# Minibinder variants against the potassium uptake protein TrkA

The target is the Trk system potassium uptake protein TrkA from Halobacteria.

Target sequence, possibly a single domain: MSHNYTESADDESTTEPGGADYYVLGGGVLGVAVARRLREREHTAVVVDDTVSTADVPVVDAAPTDTDALRDAGLSAASTAIVATCSDERNLLVAQLIRARFDGLRVVVLANADGRVGVFADAGHEPVCVTSAISDAVAEHV

Starting minibinder: SLAEVYRVLVEILKLFKKAEDEASSGETKRDLSSFDKGVIRELLKALRDQGVVLPPSVTVDSVYNARDEIIAAN

Computed backbone of the complex, before any changes:
């Protein structure tokens, strides 16, 4: 029925557990794979991408550059954002936007090109070099 | 908001200028400008995707070439 308790609308605070602890910004193959691995390790993780319609992980349908959408999706309560688009230029932009809009959030930035790691480090970010990570893993198998 | 995006632009331009000032060779400077312009391109695209109408005079090149003026104004 109606809201005869006129103050009851203010008590609609069901304390949901927040959104995910990890937001993977970028839904290409690597971003989805990162989110999948986090979920296999029993972390809560979602992918943010406006060009991916289906994946075996939860997807927030938003551009990674849209910080209003990121806030609406719960990024403010997360522990970590992983910036993982296929463009290092876009990754730097996204990382800078997140730093400007979100406090206390750990940001990990994937560097697709080896020569870009220094740019991310100079900007104060935690870069992960994709090619170094893969080559290290291969070298450990030989 | 637009004000937050503008602040991010200024921070990015300062980062690019610092990197350029530390570069010692012309080839290094050309590599840096290509990446820097790419970042500006992504910013302008993000603004357009969110409905911001930009004057025709706002281009990747015009923003990049005006970086000293933009930094000085902020």
């Amino acid at each position: 029925m109606s809201h005869n308790y006129t103050e009851s609308a203010d008590d609609e605070s069901t304390t949901e557990p927040g959104g995910a602890d990890y937001y993977v910004l970028g839904g290409g193959v690597l971003g989805v794979a990162v989110a999948r691995r986090l979920r296999e390790r029993e972390h809560t993780a979602v992918v943010v991408d406006d060009t991916v319609s289906t994946a075996d992980v939860p997807v927030v349908d938003a551009a990674p550059t849209d910080t209003d959408a990121l806030r609406d999706a719960g990024l403010s309560a997360a522990s970590t954002a992983i910036v993982a688009t296929c463009s290092d230029e876009r990754n730097l932009l996204v990382a800078q936007l997140i730093r400007a809009r979100f406090d206390g959030l750990r940001v990990v930035v994937l560097a697709n090109a080896d020569g870009r790691v220094g740019v991310f480090a100079d900007a104060g970010h935690e870069p992960v070099c994709v090619t170094s990570a893969i080559s290290d893993a291969v070298a450990e198998h030989v | 908001s637009l004000a937050e995006v503008y602040r991010v632009l200024v921070e990015i331009l300062k980062l690019f200028k610092k990197a350029e000032d530390e570069a010692s060779s012309g080839e290094t400077k050309r590599d840096l400008s290509s990446f820097d312009k790419g970042v500006i391109r992504e910013l302008l695209k993000a603004l357009r995707d969110q409905g911001v109408v930009l004057p025709p005079s706002v281009t990747v090149d015009s923003v990049y070439n005006a970086r000293d003026e933009i930094i000085a104004a902020n």

All structures and effects on binding here are computed rather than measured, and reflect how a structure prediction model judges the interface.

## 1. Glu4→Trp, Lys14→Arg, Thr28→Glu

In the binder's first helix, Glu4 forms a salt bridge with target Arg101, while binder Lys14 and Thr28 make no lasting contact. Next to the starting design, the variant with Trp4, Arg14 and Glu28 is predicted to bind far worse.

It cannot be placed reliably on the target. The large tryptophan ring may fit poorly beside target Arg101, but the three swaps cannot be separated. None is kept.

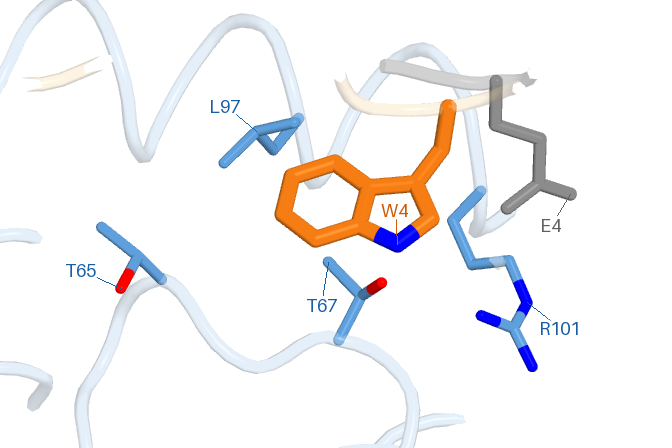
Glu4→Trp overlaid on the earlier pose near target Thr65, Thr67, Leu97 and Arg101, with the old side chain gray, the new one orange and target residues blue. Each close-up shows one of several predicted models, with close polar atoms joined by dashes; the discussion ignores those that don't recur across predictions.

## 2. Leu15→Phe, Phe35→Tyr, Ala46→Ile

Binder Leu15 rests against target Asp122 and Ala123. In the binder's second helix, Phe35 sits among target Asp88, Glu89, Leu92, Arg116 and Val119, and Ala46 meets target Thr65. Computed for these swaps: much weaker binding to the target.

No dependable pose emerges. Each swap enlarges a side chain that already touches the target, so crowding is a plausible cause.

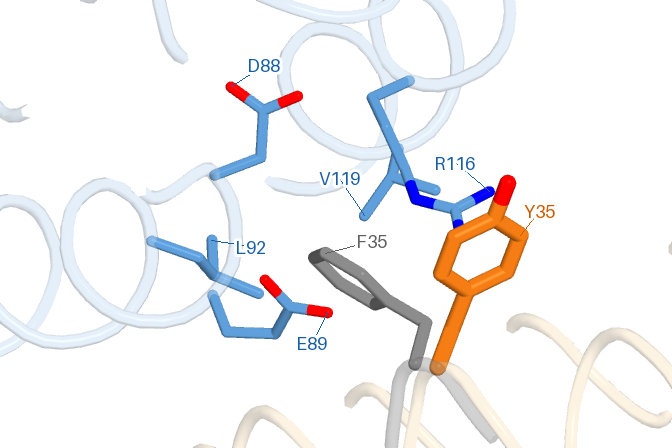
Phe35→Tyr overlaid on the earlier pose among target Asp88, Glu89, Leu92, Arg116 and Val119.

## 3. Val39→His

The binder is changed by Val39→His, replacing a second-helix residue that lies against target Glu89. What follows for predicted binding is severe impairment.

The binder loses its well-defined placement, and this swap alone is responsible. The site probably suits a compact nonpolar side chain better than a wider, polar ring.

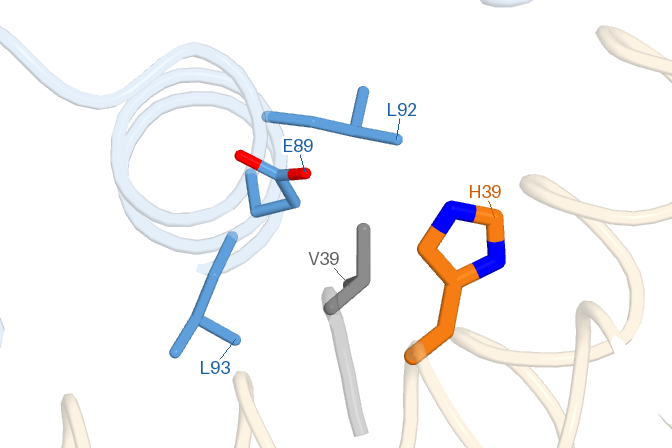
Val39→His overlaid on the earlier pose beside target Glu89, Leu92 and Leu93.

## 4. Gly38→Asn

Gly38, in the binder's second helix, only grazes target Glu89. The Gly38→Asn change hurts predicted binding badly.

Asn38 lies against target Glu89 and hydrogen-bonds to it, so the contacts do not explain the loss. Perhaps glycine, lacking a side chain, lets the helix approach more closely.

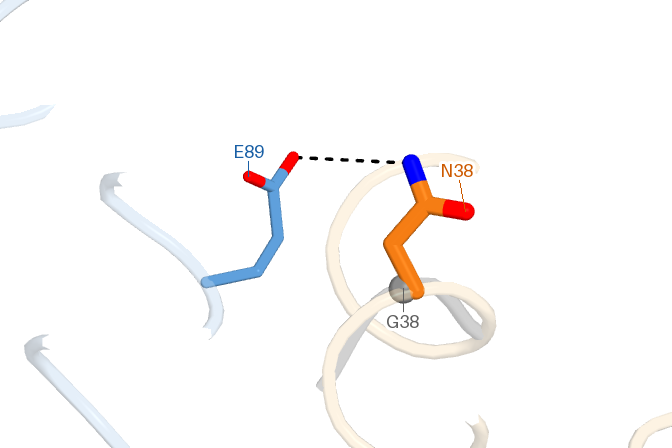
Gly38→Asn beside target Glu89.

## 5. Val8→Leu, Ile12→Tyr, Phe35→Leu

Binder Val8 touches target Gln96 and Leu97, Ile12 also meets that glutamine, and Phe35 occupies the patch around target Glu89 and Val119. Together the swaps likely make the binder, relative to the running best, a far looser one.

The model finds no convincing arrangement. Larger residues at 8 and 12 could crowd the first helix against the target, and leucine may underfill the space left by the ring at 35.

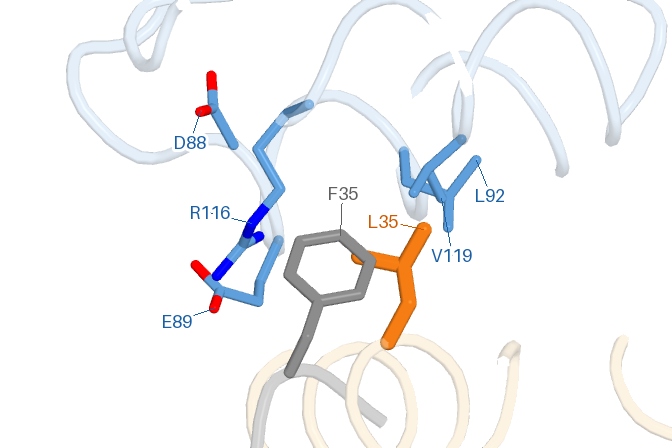
Phe35→Leu with target Asp88, Glu89, Leu92, Arg116 and Val119.

## 6. Gly38→His

Histidine replaces binder Gly38, which just brushes target Glu89. Compared with the running best, the swap produces far looser modelled binding.

The binder's position becomes uncertain. Asparagine and histidine each do harm on their own, which suggests that there is little room here. The starting design remains the running best.

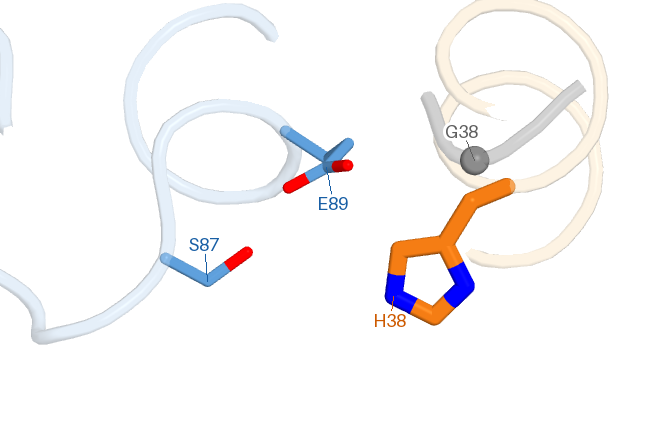
Gly38→His near target Ser87 and Glu89.

## 7. Glu4→Leu, Lys14→Arg, Ala19→Lys

All three swaps lie in the binder's first helix, where Glu4 pairs with target Arg101 and neither Lys14 nor Ala19 keeps a contact. Next to the running best, this variant is predicted to bind far better. It becomes the running best, with all three swaps carried forward.

Leu4 nestles against target Thr67, Ala100 and Arg101, and Lys19 forms a salt bridge with target Asp122. Binder Phe16 now reaches target Val119, while Arg14 has no steady partner. Nonpolar packing at 4 and the new charge pair at 19 plausibly outweigh the lost salt bridge, though no swap is isolated.

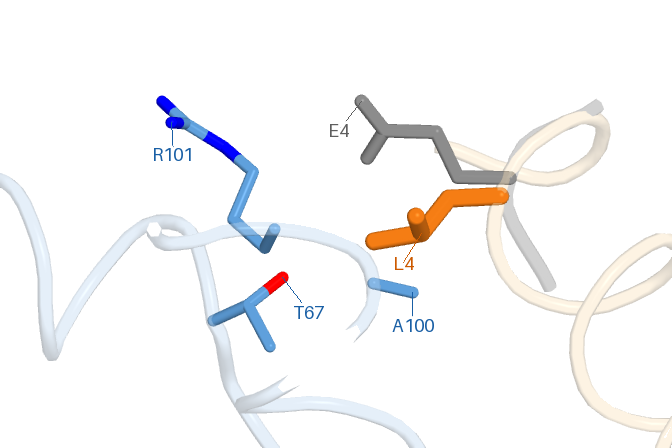
Glu4→Leu with target Thr67, Ala100 and Arg101.

## 8. Leu54→Ile

Leu54 lies in a binder loop and has no persistent contact with the target. Computed for Leu54→Ile: tighter binding. The swap joins the running best.

Ile54 also stays off the target, but binder Gln50 gains a hydrogen bond to the backbone of target Thr65. The effect is presumably indirect: different branching may alter how the loop packs and nudge the end of the second helix.

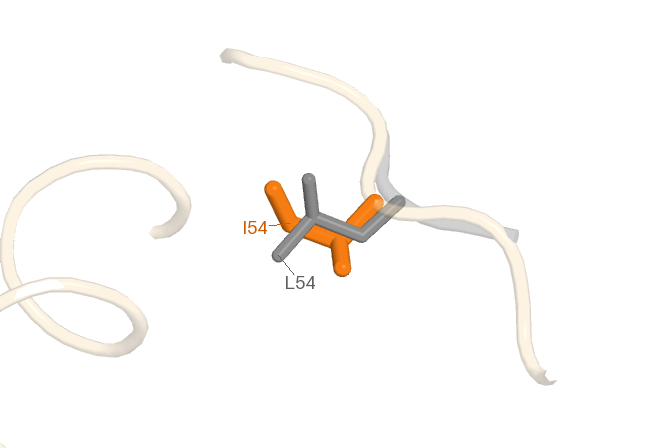
Leu54→Ile, with no target residue near enough to draw.

## 9. Val8→Leu, Lys19→Asn, Val39→Phe

In the running best, Val8 meets target Gln96 and Leu97, Lys19 touches target Val119 and pairs with Asp122, and Val39 contacts target Glu89 and Leu93. The binder is changed at all three positions, and what follows for computed binding is a large impairment.

No clear pose is found. Asparagine is shorter than lysine and uncharged, so it cannot keep the salt bridge, and both valine sites may be too tight for larger residues. The swaps are dropped.

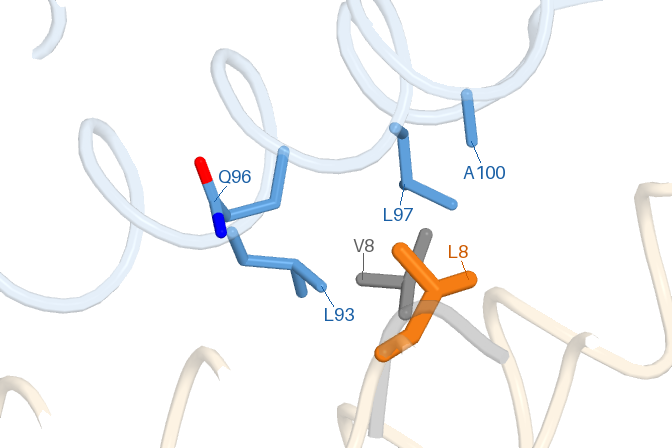
Val8→Leu with target Leu93, Gln96, Leu97 and Ala100.

## 10. Leu15→Val

Leu15 extends from the binder's first helix to target Asp122 and Ala123. The Leu15→Val change greatly hurts predicted binding.

The variant has no settled position on the target. Valine is still nonpolar, but it is shorter and less favorable in a helix, so it may fall short of the target or weaken the helix.

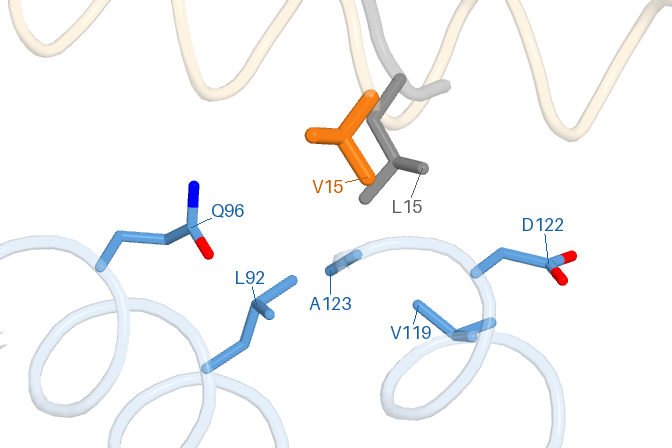
Leu15→Val overlaid on the earlier pose near target Leu92, Gln96, Val119, Asp122 and Ala123.

## 11. Leu4→Ile, Phe35→Ile, Leu43→Val

Binder Leu4 touches target Ala100 and Arg101, Phe35 sits among target Asp88, Glu89, Arg116 and Val119, and Leu43 meets target Leu93. These swaps likely make a much looser binder than the running best.

The modelled complex is too uncertain to give contacts. All three new side chains branch next to the backbone and two are smaller, which could spoil packing along both helices.

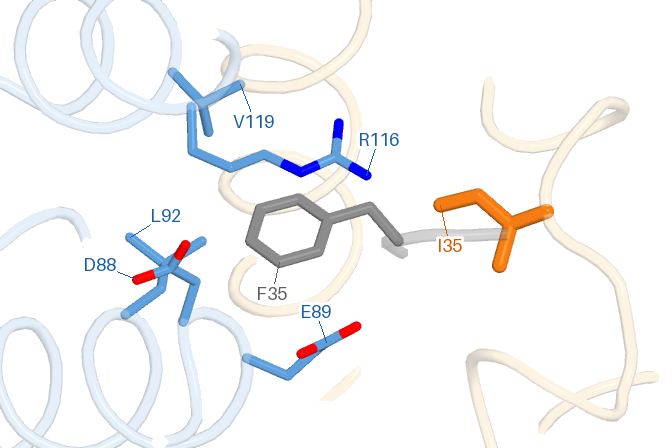
Phe35→Ile overlaid on the earlier pose among target Asp88, Glu89, Leu92, Arg116 and Val119.

## 12. Glu11→Arg

Glu11, in the binder's first helix, hydrogen-bonds to target Gln96. Glu11→Arg, when compared with the running best, produces much looser predicted binding.

No trustworthy pose remains. The swap trades a negative hydrogen-bond acceptor for a longer, positive donor, which may lose that bond and be repelled by nearby target Arg99.

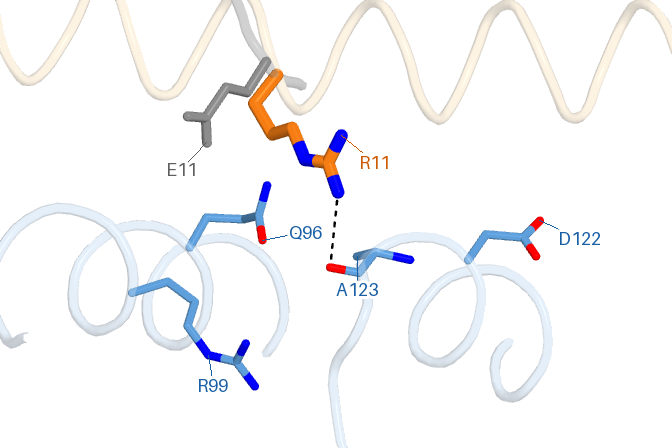
Glu11→Arg with target Gln96, Arg99, Asp122 and Ala123.

## 13. Asp31→Ser, Glu42→Ser, Gln50→Arg

Along the binder's second helix, Asp31 forms a salt bridge with target Arg116, Glu42 lies against target Glu89 and Arg90, and Gln50 bonds to the backbone of target Thr65. Next to the running best, the variant is expected to bind far worse.

The binder shifts. Ser31 holds no contact, Ser42 touches target Leu97, and Arg50 hydrogen-bonds to the backbone of target Ala100. The original polar residues may together keep this helix in register, and they are retained.

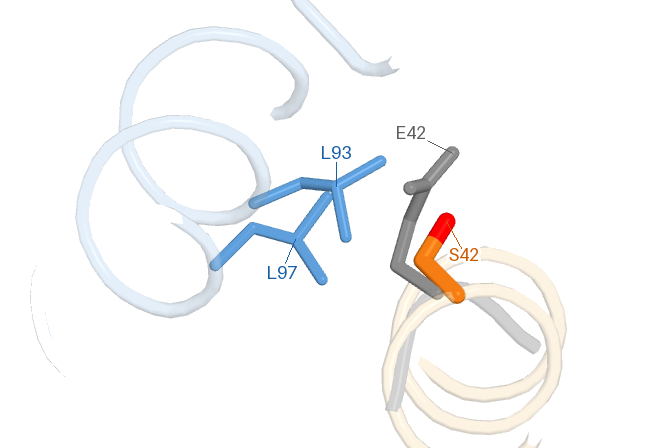
Glu42→Ser near target Leu93 and Leu97, with the old binder laid onto the new pose.

## 14. Leu4→Trp, Phe16→Ile, Val39→Thr

Binder Leu4 contacts target Ala100 and Arg101, Phe16 covers target Leu92 and Val119, and Val39 meets target Glu89 and Leu93. Computed for this combination: far weaker binding.

The binder adopts a different pose. Trp4 lands on target Glu89, Leu92, Arg116, Val119 and Phe120, roughly where binder Phe35 sits in the running best. Ile16 only skims target Arg101, and Thr39 has no stable contact. That patch may attract aromatic rings, but a well-packed tryptophan does not ensure a better interface overall.

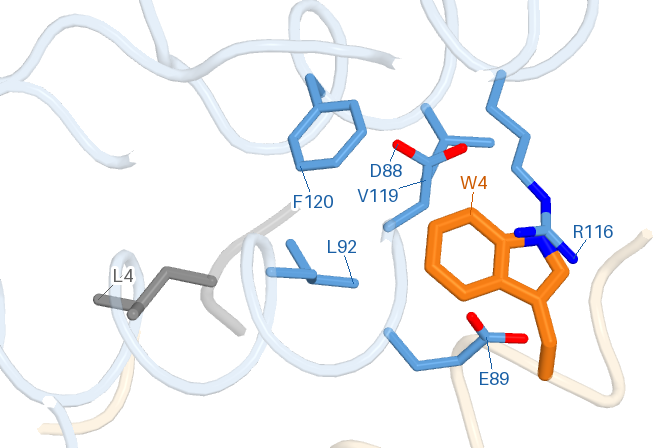
Leu4→Trp among target Asp88, Glu89, Leu92, Arg116, Val119 and Phe120, with the old binder laid onto the new pose.

## 15. Phe16→Ile, Ala23→Ser, Ser34→Ala

The binder is changed at Phe16, which rests on target Leu92 and Val119, and at Ala23 in a loop and Ser34 in the second helix, both without steady contacts. What follows for predicted binding is heavy impairment.

The placement is unreliable. Losing the ring over a nonpolar patch is the likeliest cause, although the other two swaps could contribute.

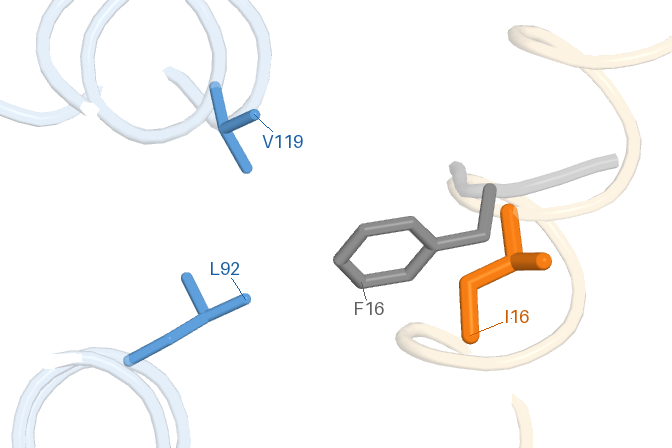
Phe16→Ile overlaid on the earlier pose beside target Leu92 and Val119.

## 16. Phe16→Tyr, Lys19→Pro, Gly38→Asn

Binder Phe16 touches target Leu92 and Val119, Lys19 pairs with target Asp122, and Gly38 sits just within reach of target Glu89. The combined change sharply hurts modelled binding.

No pose is well supported. Gly38→Asn is already harmful alone in variant 4. In addition, proline removes the charge at 19 and tends to break helices, and tyrosine may push a hydroxyl against nonpolar surface.

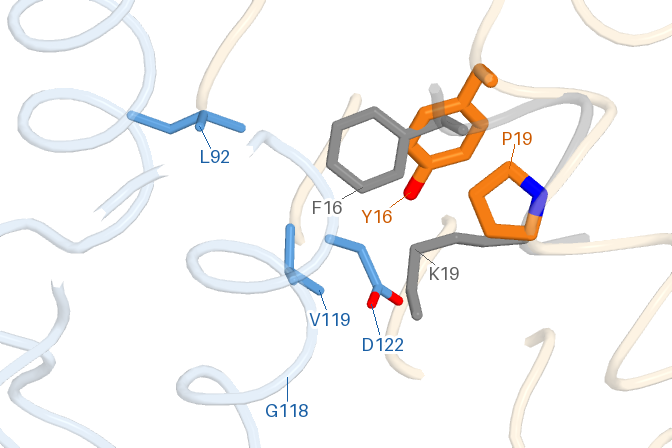
Phe16→Tyr and Lys19→Pro overlaid on the earlier pose near target Leu92, Gly118, Val119 and Asp122.

## 17. Leu15→Phe, Phe35→His, Ala46→Leu

Binder Leu15 meets target Asp122 and Ala123, Phe35 fills the patch around target Glu89 and Val119, and Ala46 touches target Thr65. The swaps likely leave the binder far looser than the running best.

The model cannot settle on a placement, as in variant 2, which alters the same positions. Both variants add bulk at 15 and 46 and polarity at 35, and either feature could be responsible.

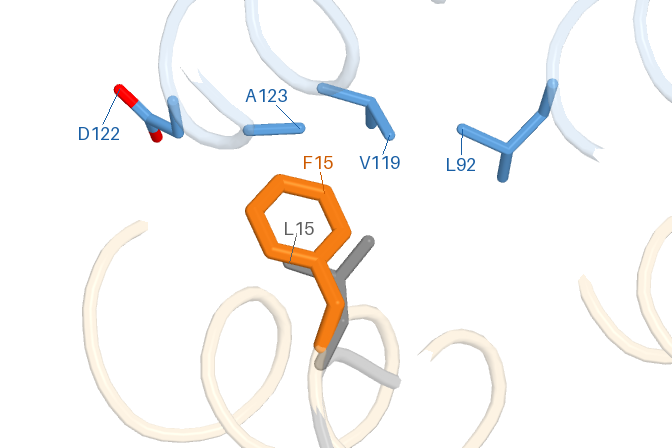
Leu15→Phe with target Leu92, Val119, Asp122 and Ala123.

## 18. Gln50→Asn

Gln50, late in the binder's second helix, hydrogen-bonds to the backbone of target Thr65. Compared with the running best, Gln50→Asn produces far looser computed binding.

Asn50 loses that bond and makes only glancing contact with target Asp66. It carries the same amide on a chain one carbon shorter, so reach is probably what matters. Glutamine stays.

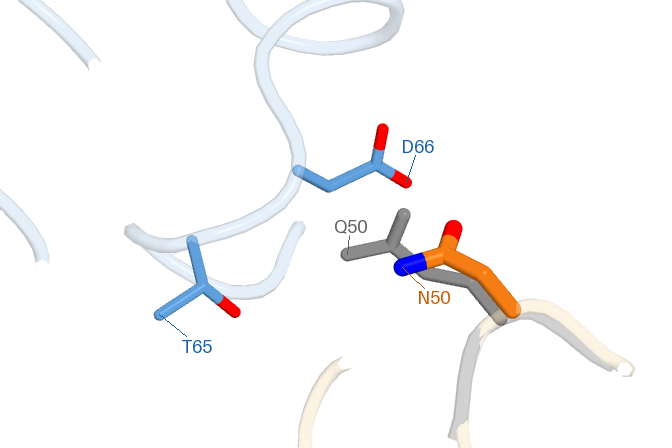
Gln50→Asn with target Thr65 and Asp66.

## What this target wants from a binder

The overall best is variant 8, which carries Glu4→Leu, Lys14→Arg, Ala19→Lys and Leu54→Ile. Its interface is modelled with confidence, and it is predicted to bind far better than the starting design.

Final sequence: SLALVYRVLVEILRLFKKKEDEASSGETKRDLSSFDKGVIRELLKALRDQGVVIPPSVTVDSVYNARDEIIAAN

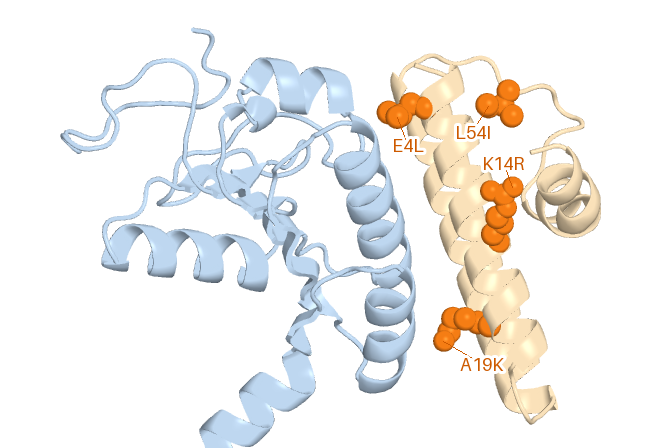
The whole final complex, with the target pale blue, the binder pale orange and side chains that differ from the start as orange spheres.

The predictions favor two helices presenting closely fitted nonpolar side chains. On the binder's first helix, Leu4 meets target Ala100 and Arg101, Val8 and Ile12 lie against target Gln96, Leu15 reaches target Asp122 and Ala123, and Phe16 covers target Leu92 and Val119. On the second, Phe35 sits among target Asp88, Glu89, Arg116 and Val119, Val39 and Leu43 meet target Leu93, and small Ala46 fits against target Thr65.

Around this core, the favored polar residues match the target in charge and reach. Binder Lys19 pairs with target Asp122, and binder Asp31 with target Arg116. Binder Glu11 bonds to target Gln96, Glu42 rests on target Glu89 and Arg90, and Gln50 reaches the backbone of target Thr65, perhaps helped by Ile54 in the binder's loop.

Single swaps give the clearest predictions of what to avoid in the binder: asparagine or histidine in place of Gly38, histidine at 39, arginine at 11, and shorter side chains at 15 or 50. Every variant that replaces Phe16 or Phe35, enlarges Val8 or Ala46, or puts tryptophan at 4 is also predicted to bind far worse, but those swaps always come with others, so their individual costs are less certain.